# Designing a minibinder against a MoaD/ThiS family protein

The binder covers a largely hydrophobic face of the target's β-sheet, bordered by loops, a charged helix and the C-terminal tail. The target is a MoaD/ThiS family protein from Bacteroidota, and the binder is an 87-residue helical miniprotein. All structures and binding outcomes here are computed, and none has been checked by experiment.

Target sequence: MGRANVIINFVKINHKAQMKINLTFFGKFRSLAENKTIEIQDETSLQSLINELKTIYPEIKNEDFLMMVNETFQNPKTVLNDGDKVSVISVVDGG

Starting binder: SEEEEEARATFRKTADELLKELGGDEEANELIEEVEDLLEGKDKKLSPREVERRAVRKLARFAQKVKSPKAQRLFVRLFRLIGKILR

At the start, binder helix 3 runs from target R30 past F26 to L66 and F73. Helix 4 lies against target F26, M68, I89 and the E71–F73 loop. Each variant is built from, and compared with, the current lead, meaning the best design so far. Substituted residues always belong to the binder, and the residues they touch belong to the target.

## Helices 3 and 4 along the sheet

Q: A60 in helix 3 grazes target L66, I89 and V91, while P69 in helix 4 grazes T72. What do A60L and P69Y do together?

A: They are predicted to impair binding severely, and no reliable pose emerges. Either larger side chain might crowd the interface, but their effects cannot be separated.

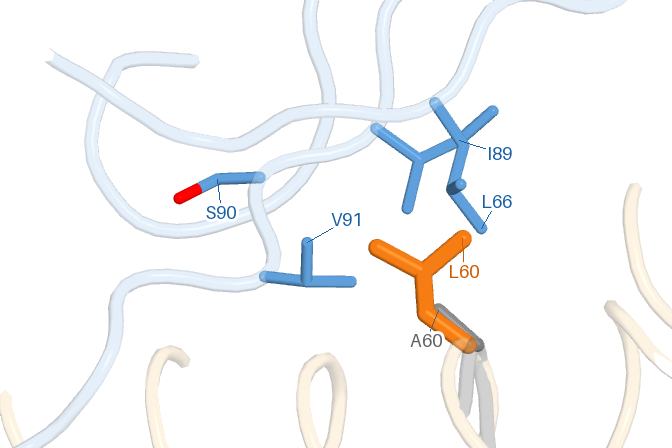
A60L laid onto the earlier pose near target L66, I89, S90 and V91, with the old side chain gray, the new one orange and target residues blue. Throughout, dashed lines are the polar contacts of just the one model drawn; a bond that most other predictions lack is treated as absent in the text.

Q: R61 lightly touches the target's tail at V91, V92 and D93, and P69 lightly touches T72. How does R61N with P69K fare?

A: The pair is predicted to improve binding and becomes the current lead. K69 now packs against T72, N61 only brushes V91, and binder R57 gains contact with D93. The flexible lysine may reach the loop better than proline, though either substitution could be responsible.

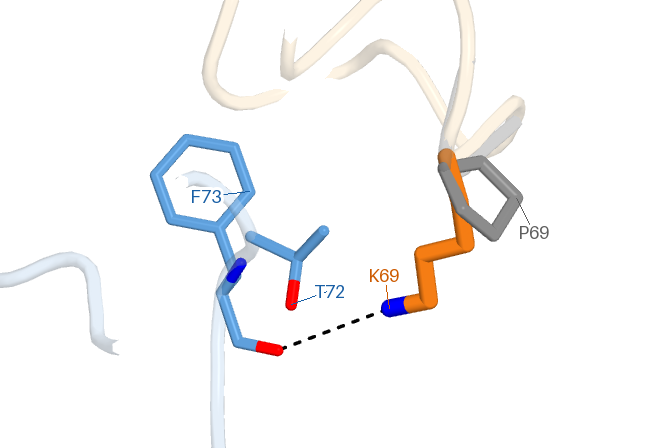
P69K beside target T72 and F73.

Q: A63 in helix 3 makes slight contact with target F73. What follows from A63W?

A: Predicted binding is greatly impaired, with no dependable pose. The gap beside F73 is probably too narrow for an indole ring.

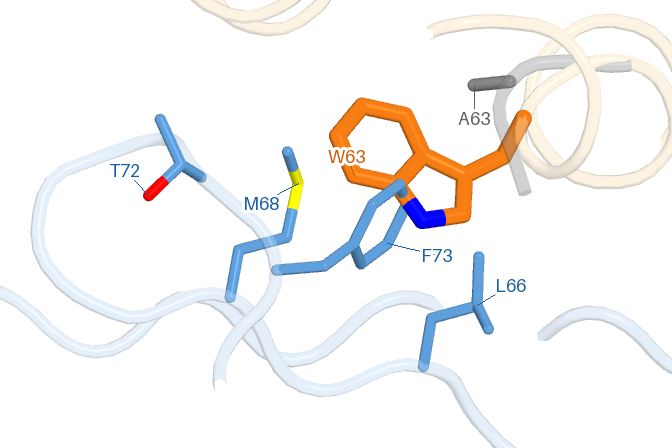
A63W laid onto the earlier pose, near target L66, M68, T72 and F73.

## The hydrophobic patch and its charged rim

Q: R57 in helix 3 rests on target V91 and D93, and F79 in helix 4 on F26 and I89. What happens with R57K and F79W?

A: This variant is predicted to impair binding sharply. The binder adopts another pose, with K57 forming a salt bridge to target D64 and W79 lying on F73 and I89. Both substitutions keep the side chain's general chemistry, yet together they fail to preserve the arrangement.

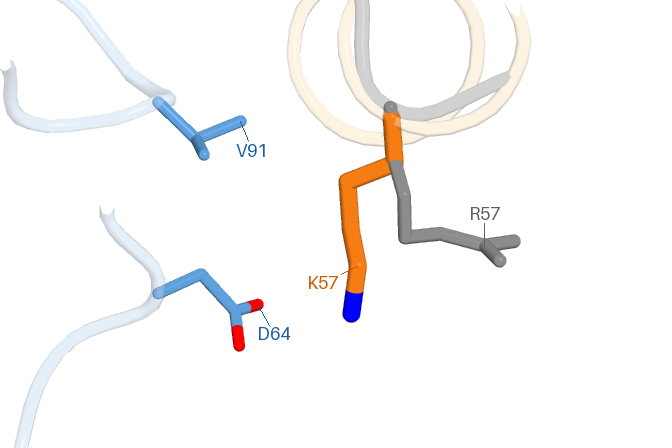
R57K near target D64 and V91, with the old binder laid onto the new pose.

Q: E52 in helix 3 packs against target R30 and forms a salt bridge with it, while R80 in helix 4 pairs with E71. What about E52R with R80K?

A: A large impairment of binding is predicted, again in a different pose. R52 pairs with target D64 and lies on V91 and V92, while K80 just reaches V91. Reversing the charge opposite R30 plausibly drives the move, although R80K may contribute.

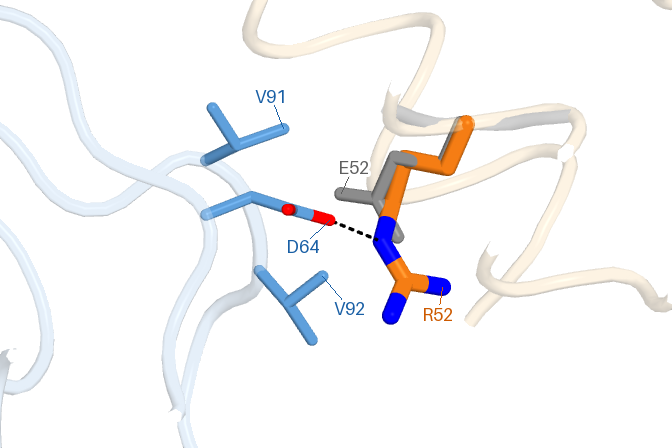
E52R near target D64, V91 and V92, with the old binder laid onto the new pose.

Q: V76 in helix 4 sits on target F26, M68 and E71. How does V76F compare?

A: It is predicted to improve binding and is carried forward. F76 touches the same residues, and binder F79 gains M68, although the salt bridge from R80 to target E71 is lost. The ring may fill this hydrophobic patch more fully in this design.

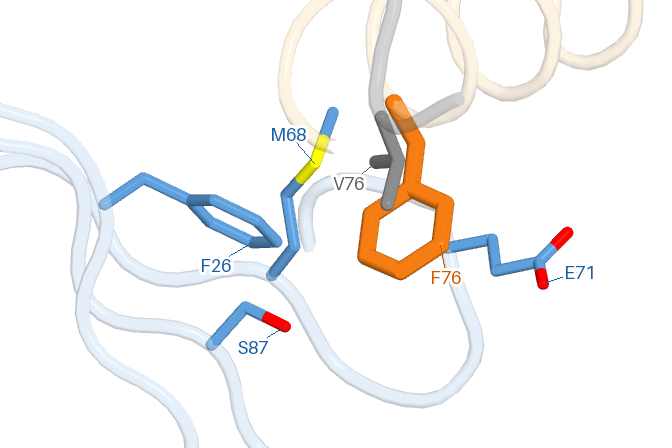
V76F among target F26, M68, E71 and S87.

Q: With F76 now against target F26, M68 and E71, what does F76K do?

A: The substitution is predicted to impair binding heavily. In an altered pose, K76 leaves F26, lies on M68 and F73, and forms a salt bridge with E71. That pairing probably cannot repay the cost of bringing a charge onto a nonpolar patch.

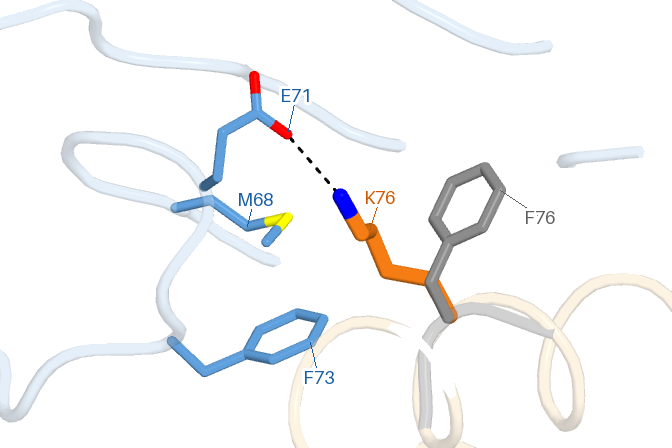
F76K near target M68, E71 and F73, with the old binder laid onto the new pose.

Q: In the current lead, R57 packs against V92 in the target's tail. What is the effect of R57A?

A: Binding is predicted to improve, making this the current lead. A57 contacts V91, V92 and D93, while binder N61 packs on V91 and hydrogen-bonds to its backbone. A hydrogen bond from binder R49 to the target K28 backbone disappears. The small side chain likely lets the tail settle closer to helix 3.

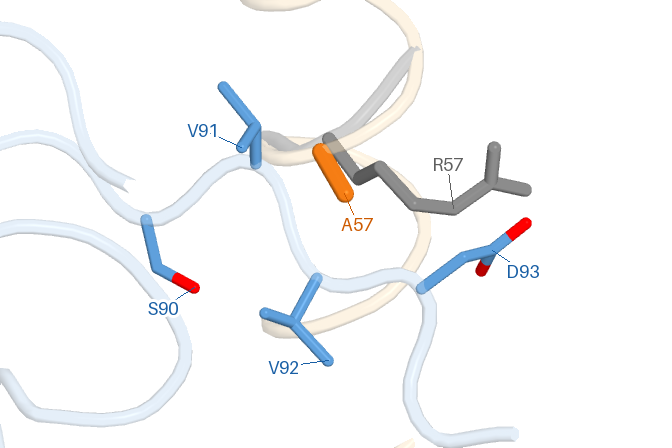
R57A beside target S90, V91, V92 and D93.

Q: E52 holds its salt bridge to target R30, and K58 in helix 3 skims D93. How do E52Q and K58F fare?

A: They are predicted to impair binding drastically, leaving no trustworthy pose. Glutamine keeps glutamate's shape but lacks its charge, which again suggests that the pairing with R30 matters. K58F also removes a charge near D93, so the cause is uncertain.

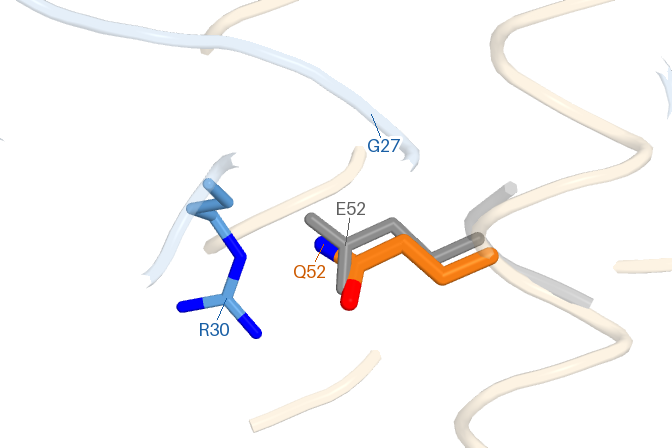
E52Q laid onto the earlier pose, near target G27 and R30.

Q: F76 still covers target F26, M68 and E71. What happens on restoring valine with F76V?

A: Predicted binding is about the same, and the current lead keeps F76. V76 touches the same residues and binder R80 regains its salt bridge to E71, while binder R73 loses T72 and F79 loses M68. These shifts may offset each other, so phenylalanine's earlier advantage seems to depend on the surrounding design.

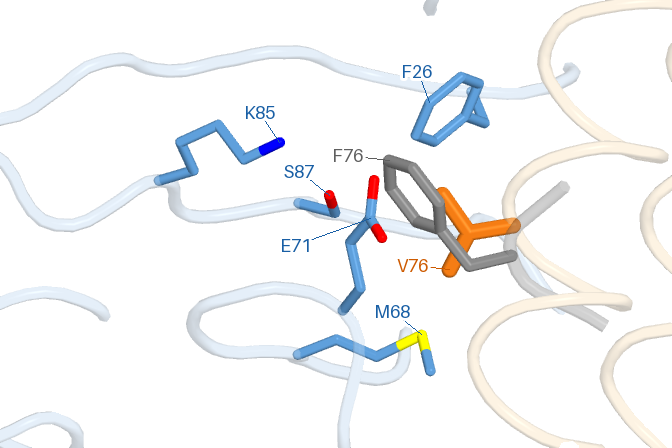
F76V among target F26, M68, E71, K85 and S87.

## Helix 4 between the loop and the sheet

Q: K69 packs on target T72 and hydrogen-bonds to the F73 backbone, while F79 spans F26, M68 and I89. What do K69N and F79L bring?

A: The combination is predicted to impair binding. N69 keeps T72 without the hydrogen bond, and L79 no longer reaches M68. Helix 3 also trades contacts, with A57 and N61 losing their packing on target V91 and A60 gaining it. Shorter reach at either substituted position could explain the decline.

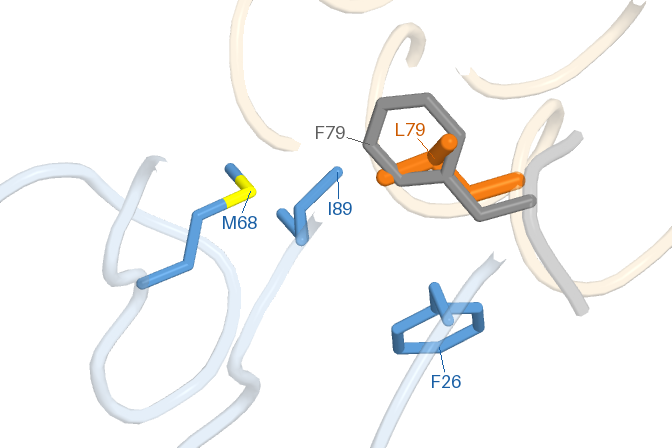
F79L against target F26, M68 and I89.

Q: Given the contacts of K69 with target T72 and the F73 backbone, what does K69Q do alone?

A: Binding is predicted to be essentially unchanged, and K69 stays. Q69 packs on T72 but lacks the hydrogen bond, so neither that bond nor the positive charge appears essential.

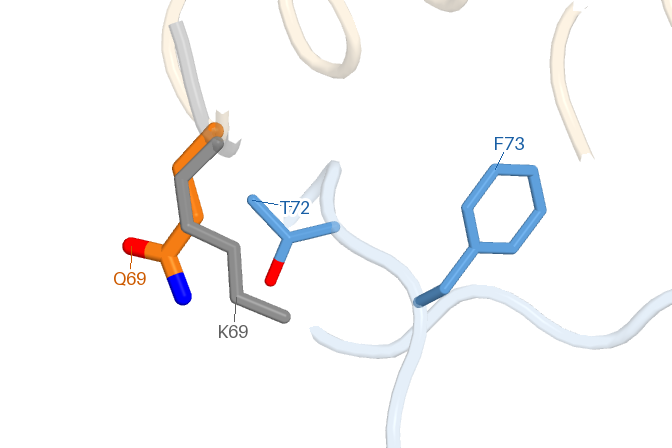
K69Q beside target T72 and F73.

Q: F79 lies on target F26, M68 and I89, and binder loop residue R87 sits near the like-charged R30. What comes of F79W with R87A?

A: The prediction shows little change, and neither is adopted. W79 retains those contacts, A87 has no persistent partner, and binder N61 loses its packing on V91. Tryptophan seems to fit here, unless relief of the charge repulsion masks a cost.

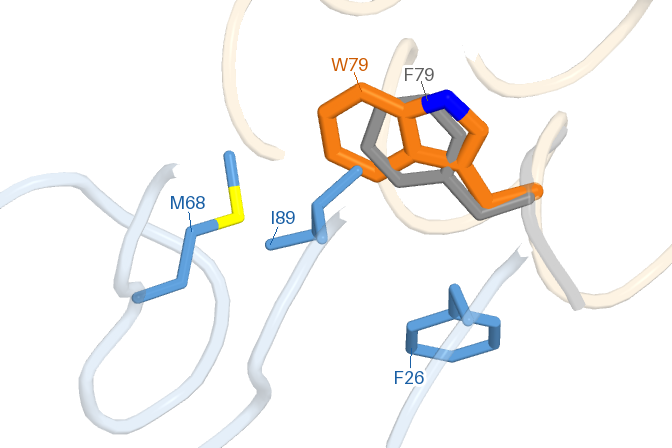
F79W against target F26, M68 and I89.

## Both helices and the bordering loops

Q: In helix 3, R49 brushes target K28, and A60 brushes L66, I89, S90 and V91. How does R49W with A60L perform?

A: It is predicted to impair binding greatly. W49 packs on K28 and R30, and L60 on L66, F73, I89 and V91. However, binder R53 loses K28, and V56 loses F26 and G27. The extra bulk may lever helix 3 away. Both variants containing A60L fare badly, though neither isolates it.

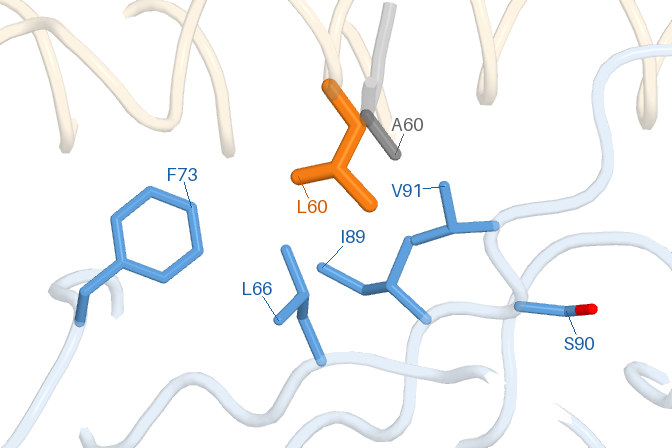
A60L among target L66, F73, I89, S90 and V91.

Q: R54 in helix 3 contacts target D93, and R73 in helix 4 contacts E71 and T72. What do R54K and R73K change?

A: Predicted binding holds about level, so the arginines remain. Both lysines preserve the packing, and K54 adds a salt bridge to D93. Long, positive side chains seem interchangeable beside these acidic residues.

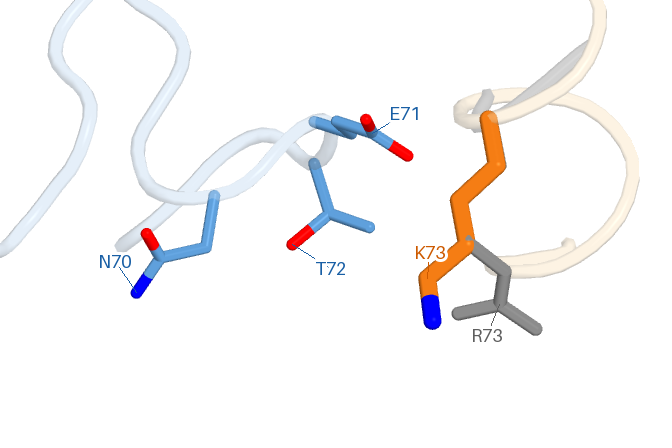
R73K beside target N70, E71 and T72.

Q: A63 now packs on target F73, with its neighbour Q64 on L66. What results from A63F and Q64V?

A: The pair is predicted to impair binding substantially. F63 reaches M68 as well as F73, and V64 keeps L66, but binder F79 loses M68 and N61 loses its packing on V91. As with A63W, a large ring probably disturbs the fit, though Q64V may share the blame.

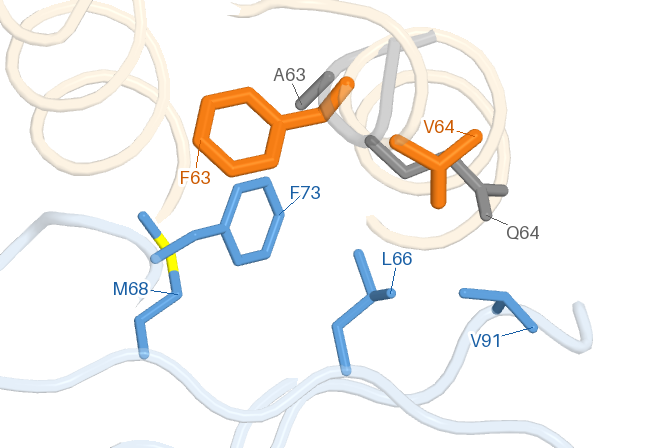
A63F and Q64V near target L66, M68, F73 and V91.

Q: N61 packs on target V91 and bonds to its backbone, while F79 covers F26, M68 and I89. How do N61F and F79M fare?

A: They are predicted to impair binding. F61 only grazes V91, and its ring cannot supply the hydrogen bond. M79, like leucine earlier, misses M68. Binder Q64 gains target F73, apparently too little to compensate.

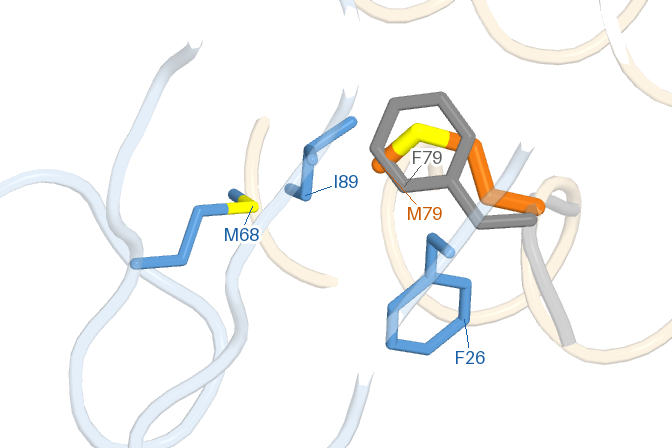
F79M against target F26, M68 and I89.

Q: K69 touches target T72 and bonds to the F73 backbone, while R73 lies on E71 and T72. What is the effect of K69M with R73N?

A: Predicted binding is severely impaired. M69 keeps only T72, N73 trades its packing for a hydrogen bond to E71, and binder F79 loses M68. Since K69Q gives up the backbone bond harmlessly, losing the long, positive residue at 73 is a plausible cause, but methionine at 69 is not tested alone.

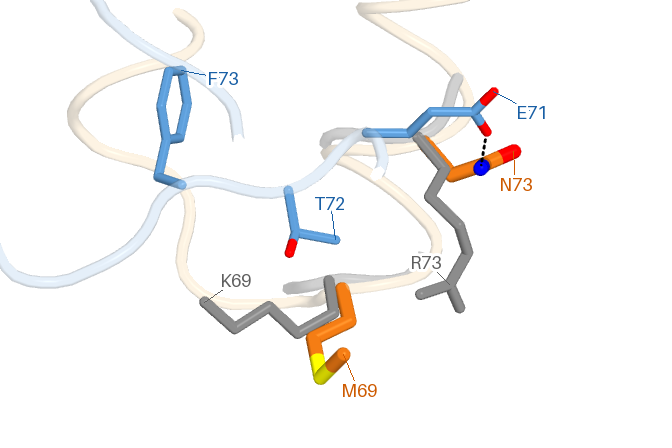
R73N and K69M beside target E71, T72 and F73.

## What this target wants from a binder

The best design carries R57A, R61N, P69K and V76F. It has a confidently modelled interface and is predicted to bind far better than the starting binder.

Final binder: SEEEEEARATFRKTADELLKELGGDEEANELIEEVEDLLEGKDKKLSPREVERRAVAKLANFAQKVKSKKAQRLFFRLFRLIGKILR

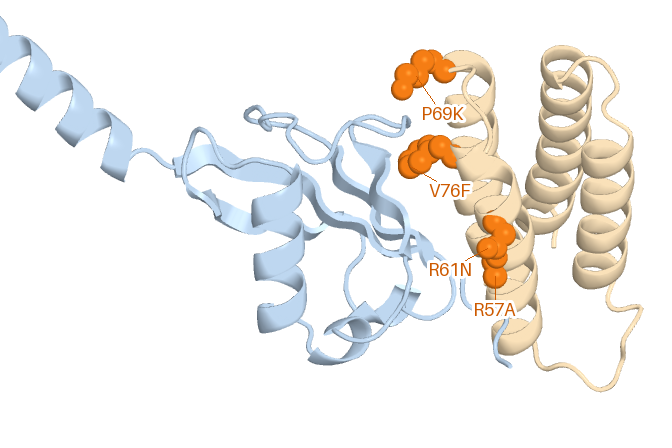
The whole final complex, with the target pale blue, the binder pale orange and side chains that differ from the start as orange spheres.

The predictions favor hydrophobic cover over target F26, M68 and I89, with phenylalanine or valine at binder position 76 and an aromatic ring at 79. Along helix 3, they favor alanine at 57 beside the target's tail, and the best design keeps alanines at 60 and 63 and uses N61 to bond to the target V91 backbone.

At the rim, the favored designs pair binder E52 with target R30, place lysine or glutamine at 69 against T72, and keep arginine or lysine at 54 and 73 beside D93 and E71. Binder V56 on target F26 and G27, and Q72 on T72 and F73, persist from the start but are not varied.

The predictions argue most directly against a charged lysine at 76 and a bulky ring at 63. Paired substitutions also caution against enlarging 60, removing the acid at 52, shortening 73 or giving up the ring at 79. New contacts appear to help only when both helices stay seated.